Pairing a minibinder with a strand of a THUMP domain

An exposed β-strand poses a double chemical problem. Its backbone needs precisely aligned hydrogen-bond partners, while the mixed greasy and charged side chains around it need compatible neighbours. Here the strand belongs to the THUMP domain of a probable tRNA sulfurtransferase from Methanobrevibacter smithii, and its partner is a 63-residue minibinder. All structures and binding outcomes here are computed predictions, not measurements.

The target sequence: GECLENLNKVFGVVSYSPAVSTYGNYEDIEKTLGEYVDNLVDDGFIGKDTRFAIKCRRVGNHDFTSQEMAAFCGSVVVKKVGCPVDLTNPELKIYVEVRDDEAFIYHEK

The starting binder: QRHYYYISARFYADETGRLPYRFRKMLPADGPPRVVRRKIEREIERIYERFREVIEEYRRANQ

The two are predicted to dock like this:
């Protein structure tokens, strides 16, 4: 959830989401992301009209670029949900962070 | 698969836009649900303490 506190011209946005880690390869990321997105669908955070973006970040050496992984993950979401990609102003951001051989998946609205 | 809670905070000022203060934490979700909930609550409390500090810094700079 998110909350907002406004104190005379300064405010903060606090958010949290569940996150999951898996092995940092295409096969494990695809499986885990698929399950993560299924849960988002069940909880009403994403549907066929939701504009989304994948945000991929990498630490360490990998056989893929952040762009390649983001595109792959985006296709997984589109295939499961049928929702549009909006890299500029998404309603939902899904993060895939690959640190060496471990990947973390989480989200922000 | 291992489970976590991702916690983040961003701060803004009306005239300045987004302030250069950010908090991000990946908190392991291991142990009894009550214990994990308490850890999340403690982290949120730390964010609010930091938020109050940011407010004071901003007010002093813009007196």
């Amino acid at each position: 959830g998110e909350c907002l506190e406004n104190l005379n011209k300064v405010f903060g946005v606090v958010s949290y989401s569940p996150a999951v880690s898996t092995y940092g390869n295409y096969e494990d990321i695809e499986k885990t992301l698929g399950e993560y997105v299924d849960n988002l669908v069940d909880d009403g955070f994403i549907g066929k009209d939701t504009r989304f973006a994948i945000k991929c970040r990498r630490v360490g050496n990998h056989d893929f670029t952040s762009q390649e992984m983001a595109a792959f993950c985006g296709s997984v979401v589109v295939k499961k949900v049928g929702c549009p990609v909006d890299l500029t102003n998404p309603e939902l951001k899904i993060y895939v962070e690959v640190r060496d051989d471990e990947a973390f998946i989480y989200h922000e609205k | 698969q291992r489970h976590y809670y991702y916690i983040s905070a961003r701060f803004y000022a009306d005239e300045t836009g987004r302030l250069p203060y950010r908090f991000r934490k990946m908190l392991p979700a291991d142990g009894p649900p009550r214990v994990v909930r308490r850890k999340i609550e403690r982290e949120i409390e730390r964010i609010y303490e930091r938020f109050r500090e940011v407010i004071e810094e901003y007010r002093r700079a813009n007196q």

The binder's first strand and the loop after it pair with the target backbone from K9 to S21, while its second strand and helix add side-chain contacts. Each mutant is made from and compared with the template, the best design so far, initially this starting binder.

True or false: with F11→L, K39→R and I55→V, the binder no longer binds as well as the template? False; it is predicted to bind about as well, and the template stays. On the helix, the smaller V55 still meets target V10 and also reaches L7. First-strand position 11 only grazes the target with either side chain, and helix position 39 makes no lasting contact, which may explain why these conservative swaps are tolerated.

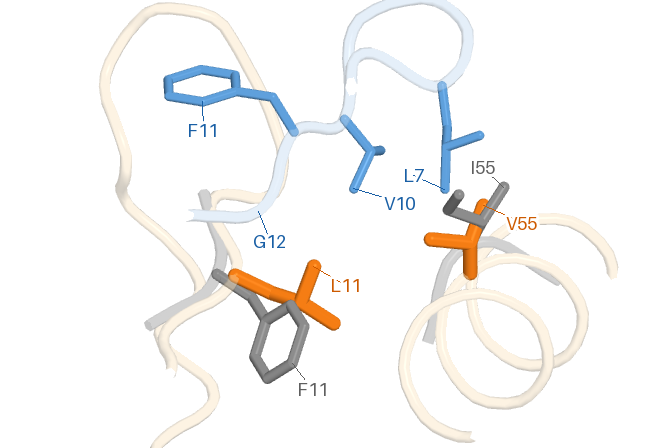
I55→V and F11→L near target L7, V10, F11 and G12, with old side chains gray, new ones orange and target residues blue. Here and below, any dashes link polar atoms that lie close in one sampled model; a bond that most other predictions lack is treated as absent in the text.

How would you classify the effect of D14→E with P20→L on affinity: enhancing, neutral or detrimental? Enhancing, by prediction, and this mutant becomes the template. Loop residue 14 keeps its backbone hydrogen bond to target K9, and the longer glutamate now also lies against that lysine. On the second strand, leucine reaches target V10, where proline had no lasting contact. Either addition could outweigh the lost salt bridge between binder R22 and target E108.

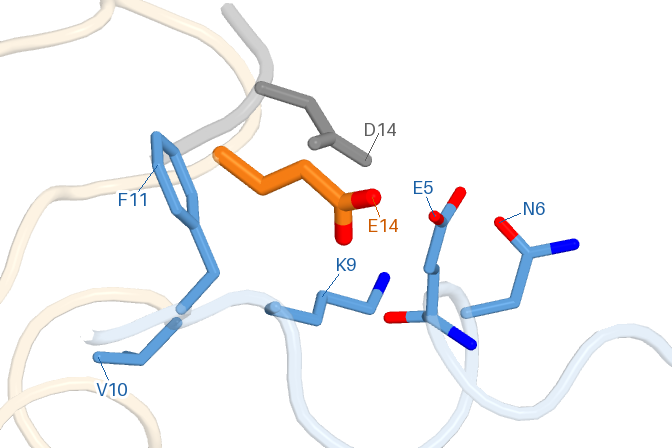
D14→E beside target K9, V10 and F11.

What is the expected affinity change for the mutant with R2→Y, Y5→H and A13→L? A large decrease, so the template stays. All three lie on the first strand, where R2 pairs with the backbone of target S21, Y5 rests on target P18, and A13 brushes target K9 and F11. The mutant cannot be placed reliably on the target, so its contacts cannot tell us which mutation is responsible.

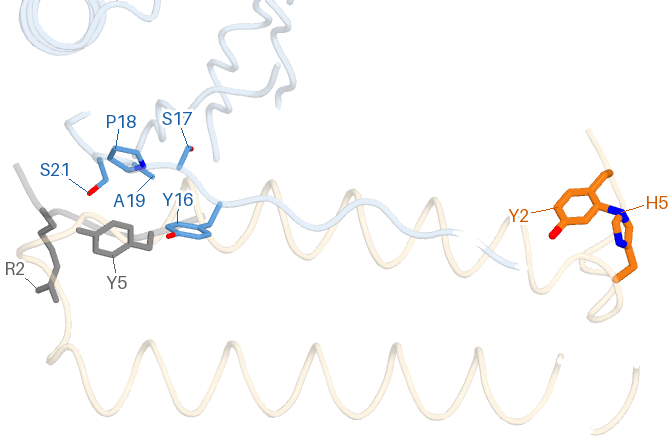
Y5→H and R2→Y near target Y16, P18 and S21, with the mutant laid onto the earlier design's pose.

Is the combination of F11→L, E14→P and L20→I harmful or helpful? Helpful, the prediction suggests, and all three enter the template. The local contacts do not explain it: L11 eases away from target G12, I20 lacks steady contact with target V10, and P14, which has no backbone NH, loses the bond to target K9. Elsewhere, binder Y5 and I40 gain packing against target Y16, and binder I44 against target V14, so a shift in seating may compensate.

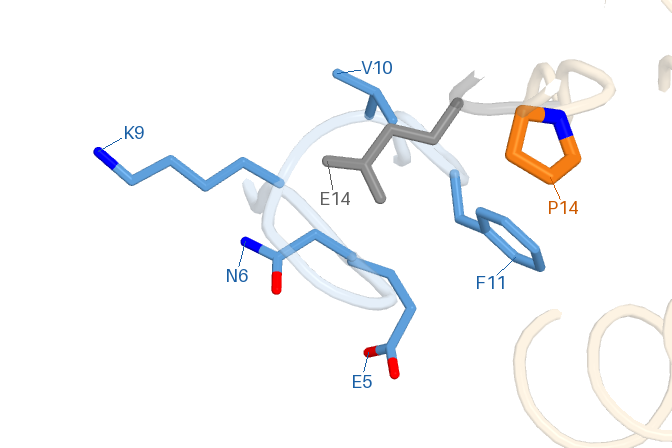
E14→P beside target K9, V10 and F11.

Could R22→N with F51→K give the binder a tighter hold? No, the modelled hold is far looser, and neither is kept. Second-strand R22 has only a glancing contact with target E108 to lose. Helix residue F51, however, covers target G12 and V14, and lysine makes no stable contact there. Putting a charge in place of a ring over this nonpolar patch is the likelier cause, and binder Y5, I40 and I44 lose packing too.

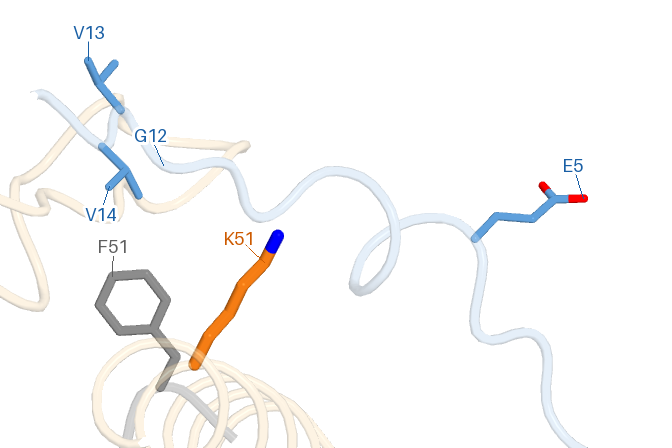
F51→K near target G12, V13 and V14.

So if I introduce H3→F, I7→R and M26→R, does binding go down? Yes, predicted binding drops sharply, and the template stands. In the template, first-strand H3 and I7 touch the target lightly, while second-strand M26 nestles against target A19, F104 and Y106. Arginine plausibly suits that hydrophobic cluster poorly, but no trustworthy bound structure emerges to check this.

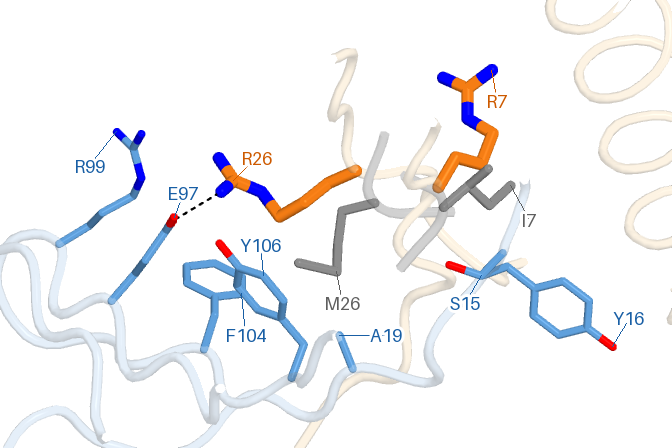
M26→R and I7→R with target Y16, A19, F104 and Y106.

True or false: Y6→W with A9→V binds less well than the template? True, far less well by prediction, so both are dropped. On the first strand, tryptophan keeps the backbone bond to target S17 and the packing on Y106, but loses tyrosine's packing and hydrogen bond with target E108. V9 gains contact with target V14, yet binder I44 loses it, and binder Y5 and I40 leave target Y16. The added bulk may disturb the overall fit.

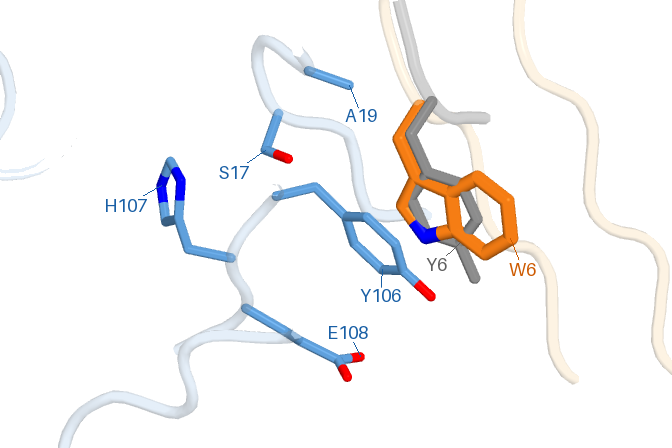
Y6→W near target S17, Y106 and E108.

Is the effect of P14→E with R24→E on affinity enhancing, neutral or detrimental? Enhancing, as computed, and this mutant is the new template. E14 restores the backbone bond to target K9 and lies against target K9 and F11. On the second strand, R24 hydrogen-bonds to target Y106 but sits close to the positive target R57. Glutamate gives up that bond and turns the likely repulsion into a salt bridge. Both changes make chemical sense, though neither is tested alone.

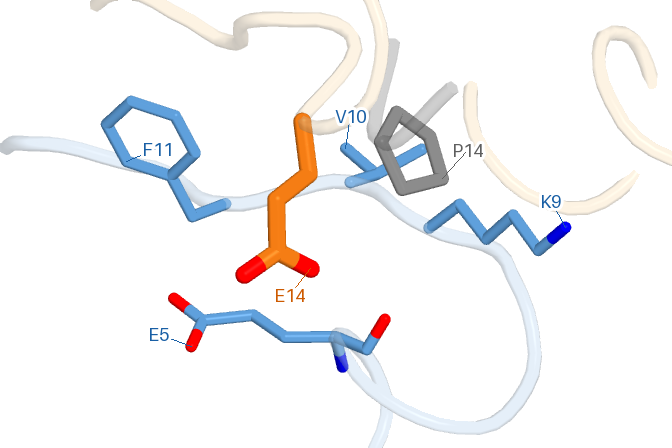
P14→E beside target K9, V10 and F11.

What affinity change is expected from Y5→E with I20→L? A decrease, so the template is unchanged. Y5 spreads across target Y16, S17 and P18. Glutamate adds a hydrogen bond to the S17 backbone but loses the proline, a good partner for an aromatic ring. Binder I20, which in this template does rest on target V10, gives way to a leucine that only skims it. Lost nonpolar packing at either site could be the reason.

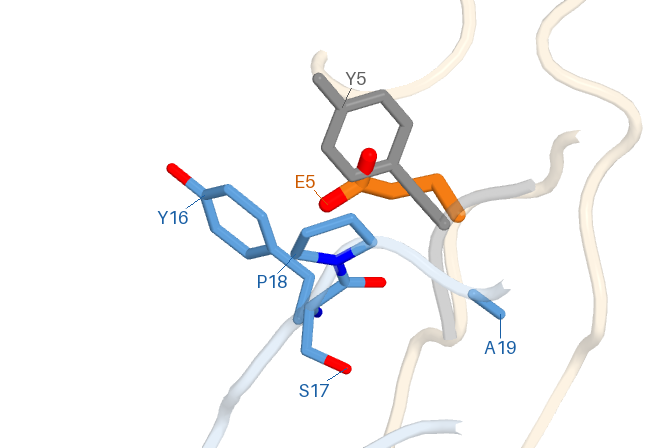
Y5→E alongside target Y16, S17 and P18.

Are Y4→H and I40→T together harmful or helpful? Very harmful, according to the prediction, and neither is carried forward. First-strand H4 keeps tyrosine's contacts with target A19 and F104 and adds others with V20 and S21, so its contacts do not explain the fall. On the helix, the smaller, more polar T40 lets go of target Y16, while binder I7 and I47 also lose packing. Weaker hydrophobic cover is a plausible cause.

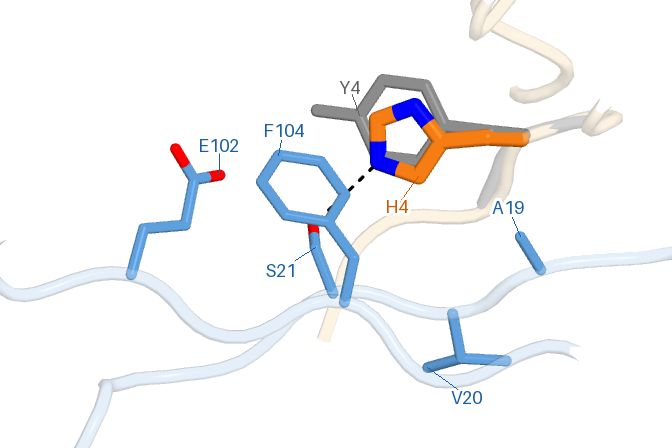
Y4→H among target A19, V20, S21 and F104.

Could Y6→F with R10→I tighten the hold? No, the predicted hold is looser, and the template remains. Both first-strand positions keep their backbone bonds, but both lose target E108: F6 no longer leans on it, and I10 cannot replace arginine's salt bridge. Binder S8 loses its hydrogen bond to E108 as well. These losses seem to outweigh any relief from removing a positive charge near target K93.

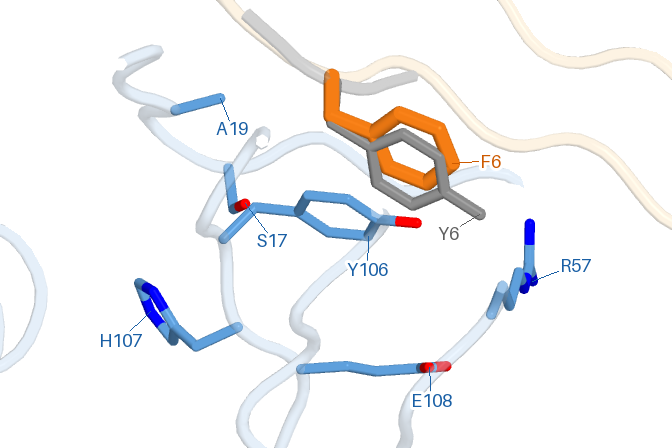
Y6→F near target S17, Y106 and E108.

If I introduce Q1→Y and R2→V, does binding go down? Yes, computed binding drops, so both are set aside. At the binder's tip, Q1 hydrogen-bonds to target T32 and E35, whereas tyrosine makes only faint contacts. V2 finds target P18 but loses arginine's backbone bond to target S21 and salt bridge to E102. Binder H3 now pairs with target A19, suggesting that the end of the strand slips out of its former register.

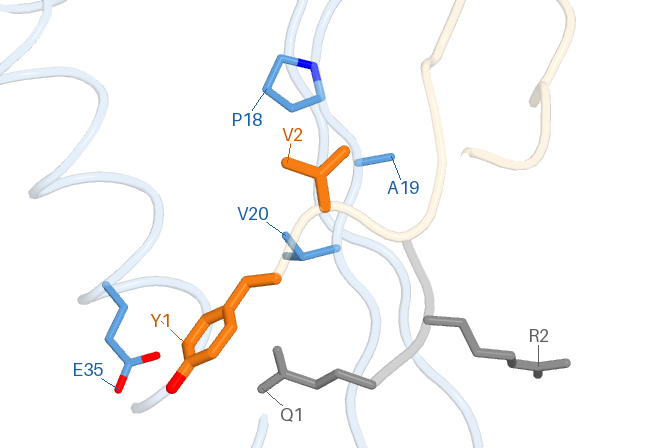
Q1→Y and R2→V near target P18, V20 and E35, with the old binder laid onto the new pose.

True or false: with E14→Y and F51→Y, binding falls short of the template's? True, it is predicted to be weaker, and the template stays. Y14 keeps its contacts with target K9 but loses target F11. Y51 still covers target G12 and V14 and adds a hydrogen bond to the V13 backbone. That bond may not repay the cost of burying a hydroxyl, or the loss may lie in the loop.

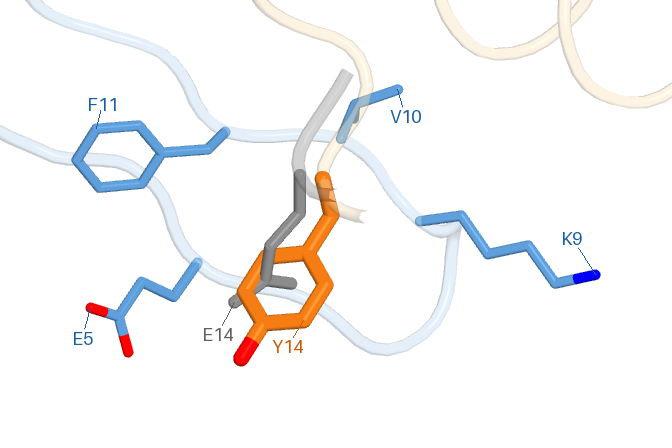
E14→Y beside target K9, V10 and F11.

Would you class Y6→R with A9→G as enhancing, neutral or detrimental? Detrimental to modelled affinity, so neither is kept. R6 retains contacts with target S17 and Y106 and forms a salt bridge with E108, but binder S8 loses its bond to that glutamate. G9, like alanine, hardly meets target V13 and V14. Glycine's flexibility may loosen the strand, and arginine may fit less well than tyrosine.

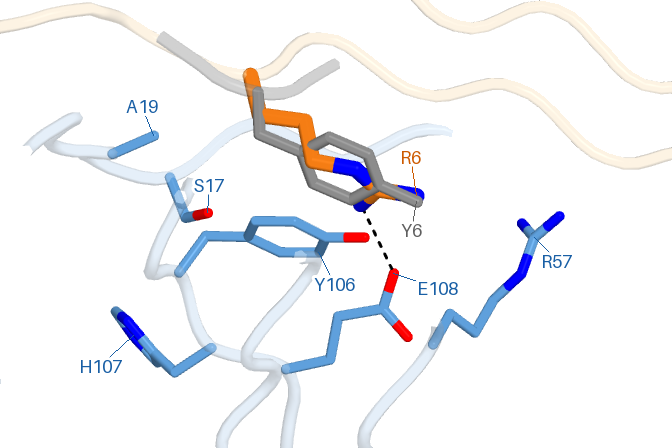
Y6→R near target R57, Y106 and E108.

What is the expected affinity change for H3→K with R22→E? None to speak of, and the template is retained. Position 3 only grazes the target either way. E22 removes a like charge near target R57 but forms no steady contact of its own. Binder S8 gains a bond to target S15 while binder R2 loses its bridge to target E102, so small effects may cancel.

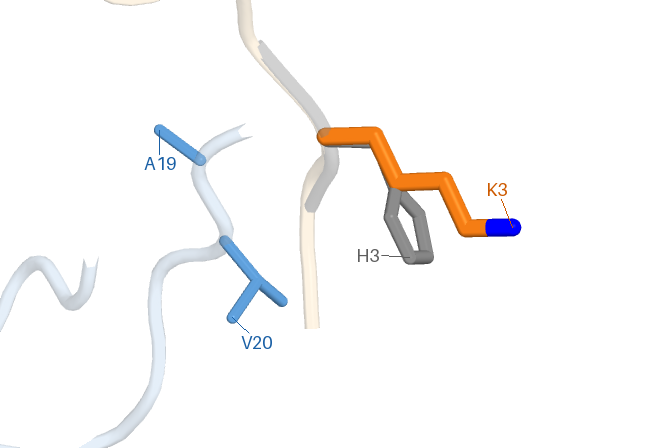
H3→K near target A19 and V20.

Is Y5→M with R10→E harmful or helpful? Harmful, the prediction indicates, and the template stands. Methionine touches the same target residues as tyrosine, Y16, S17 and P18, though perhaps less snugly. E10 keeps its backbone bond to target V13 but loses the salt bridge to target E108 without gaining one to K93. Binder Y6 and S8 also part from E108, suggesting that the charge reversal unsettles this cluster.

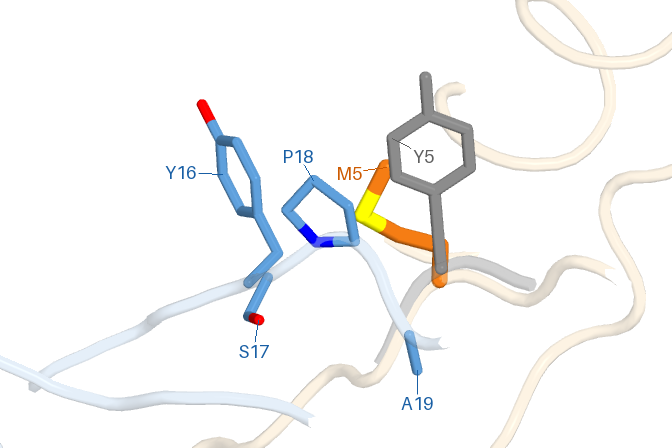
Y5→M alongside target Y16, S17 and P18.

The best design overall is the template formed by P14→E with R24→E. It differs from the start by F11→L, D14→E, P20→I and R24→E, and is predicted to bind far better, with a confidently modelled interface.

Its sequence: QRHYYYISARLYAEETGRLIYRFEKMLPADGPPRVVRRKIEREIERIYERFREVIEEYRRANQ

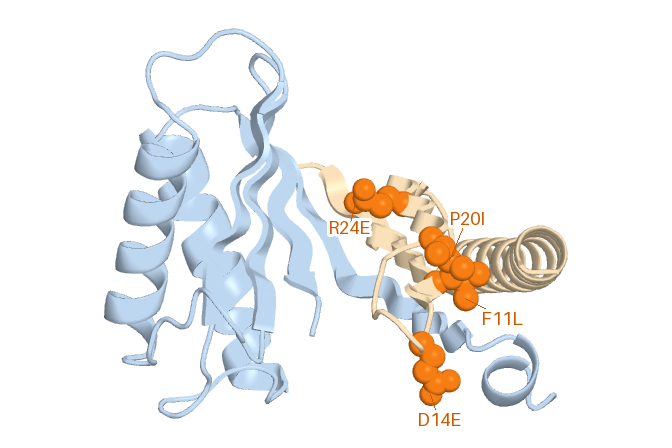
The whole final complex, with the target pale blue, the binder pale orange and side chains that differ from the start as orange spheres.

For this target, the predictions favor backbone pairing through binder positions 2, 4, 6, 8, 10, 12 and 14, supported by nonpolar packing. Binder Y5 lies over target Y16 and P18, binder I40 on target Y16, binder F51 over target G12 and V14, binder I20 on target V10, and binder M26 against target A19, F104 and Y106. Among polar side chains, they favor glutamine at 1 for target T32 and E35, arginine at 2 for target E102, and tyrosine at 6 with arginine at 10 for target E108. Glutamate at 14 fits beside target K9, although proline there also appears in an improved mutant, and glutamate at 24 complements target R57.

Because the mutations come in groups, each preference is an inference. Taken together, the predictions argue against charged or polar replacements at the nonpolar contacts, against replacing binder Y6 even with another aromatic residue, and against stripping target E108 of its partners.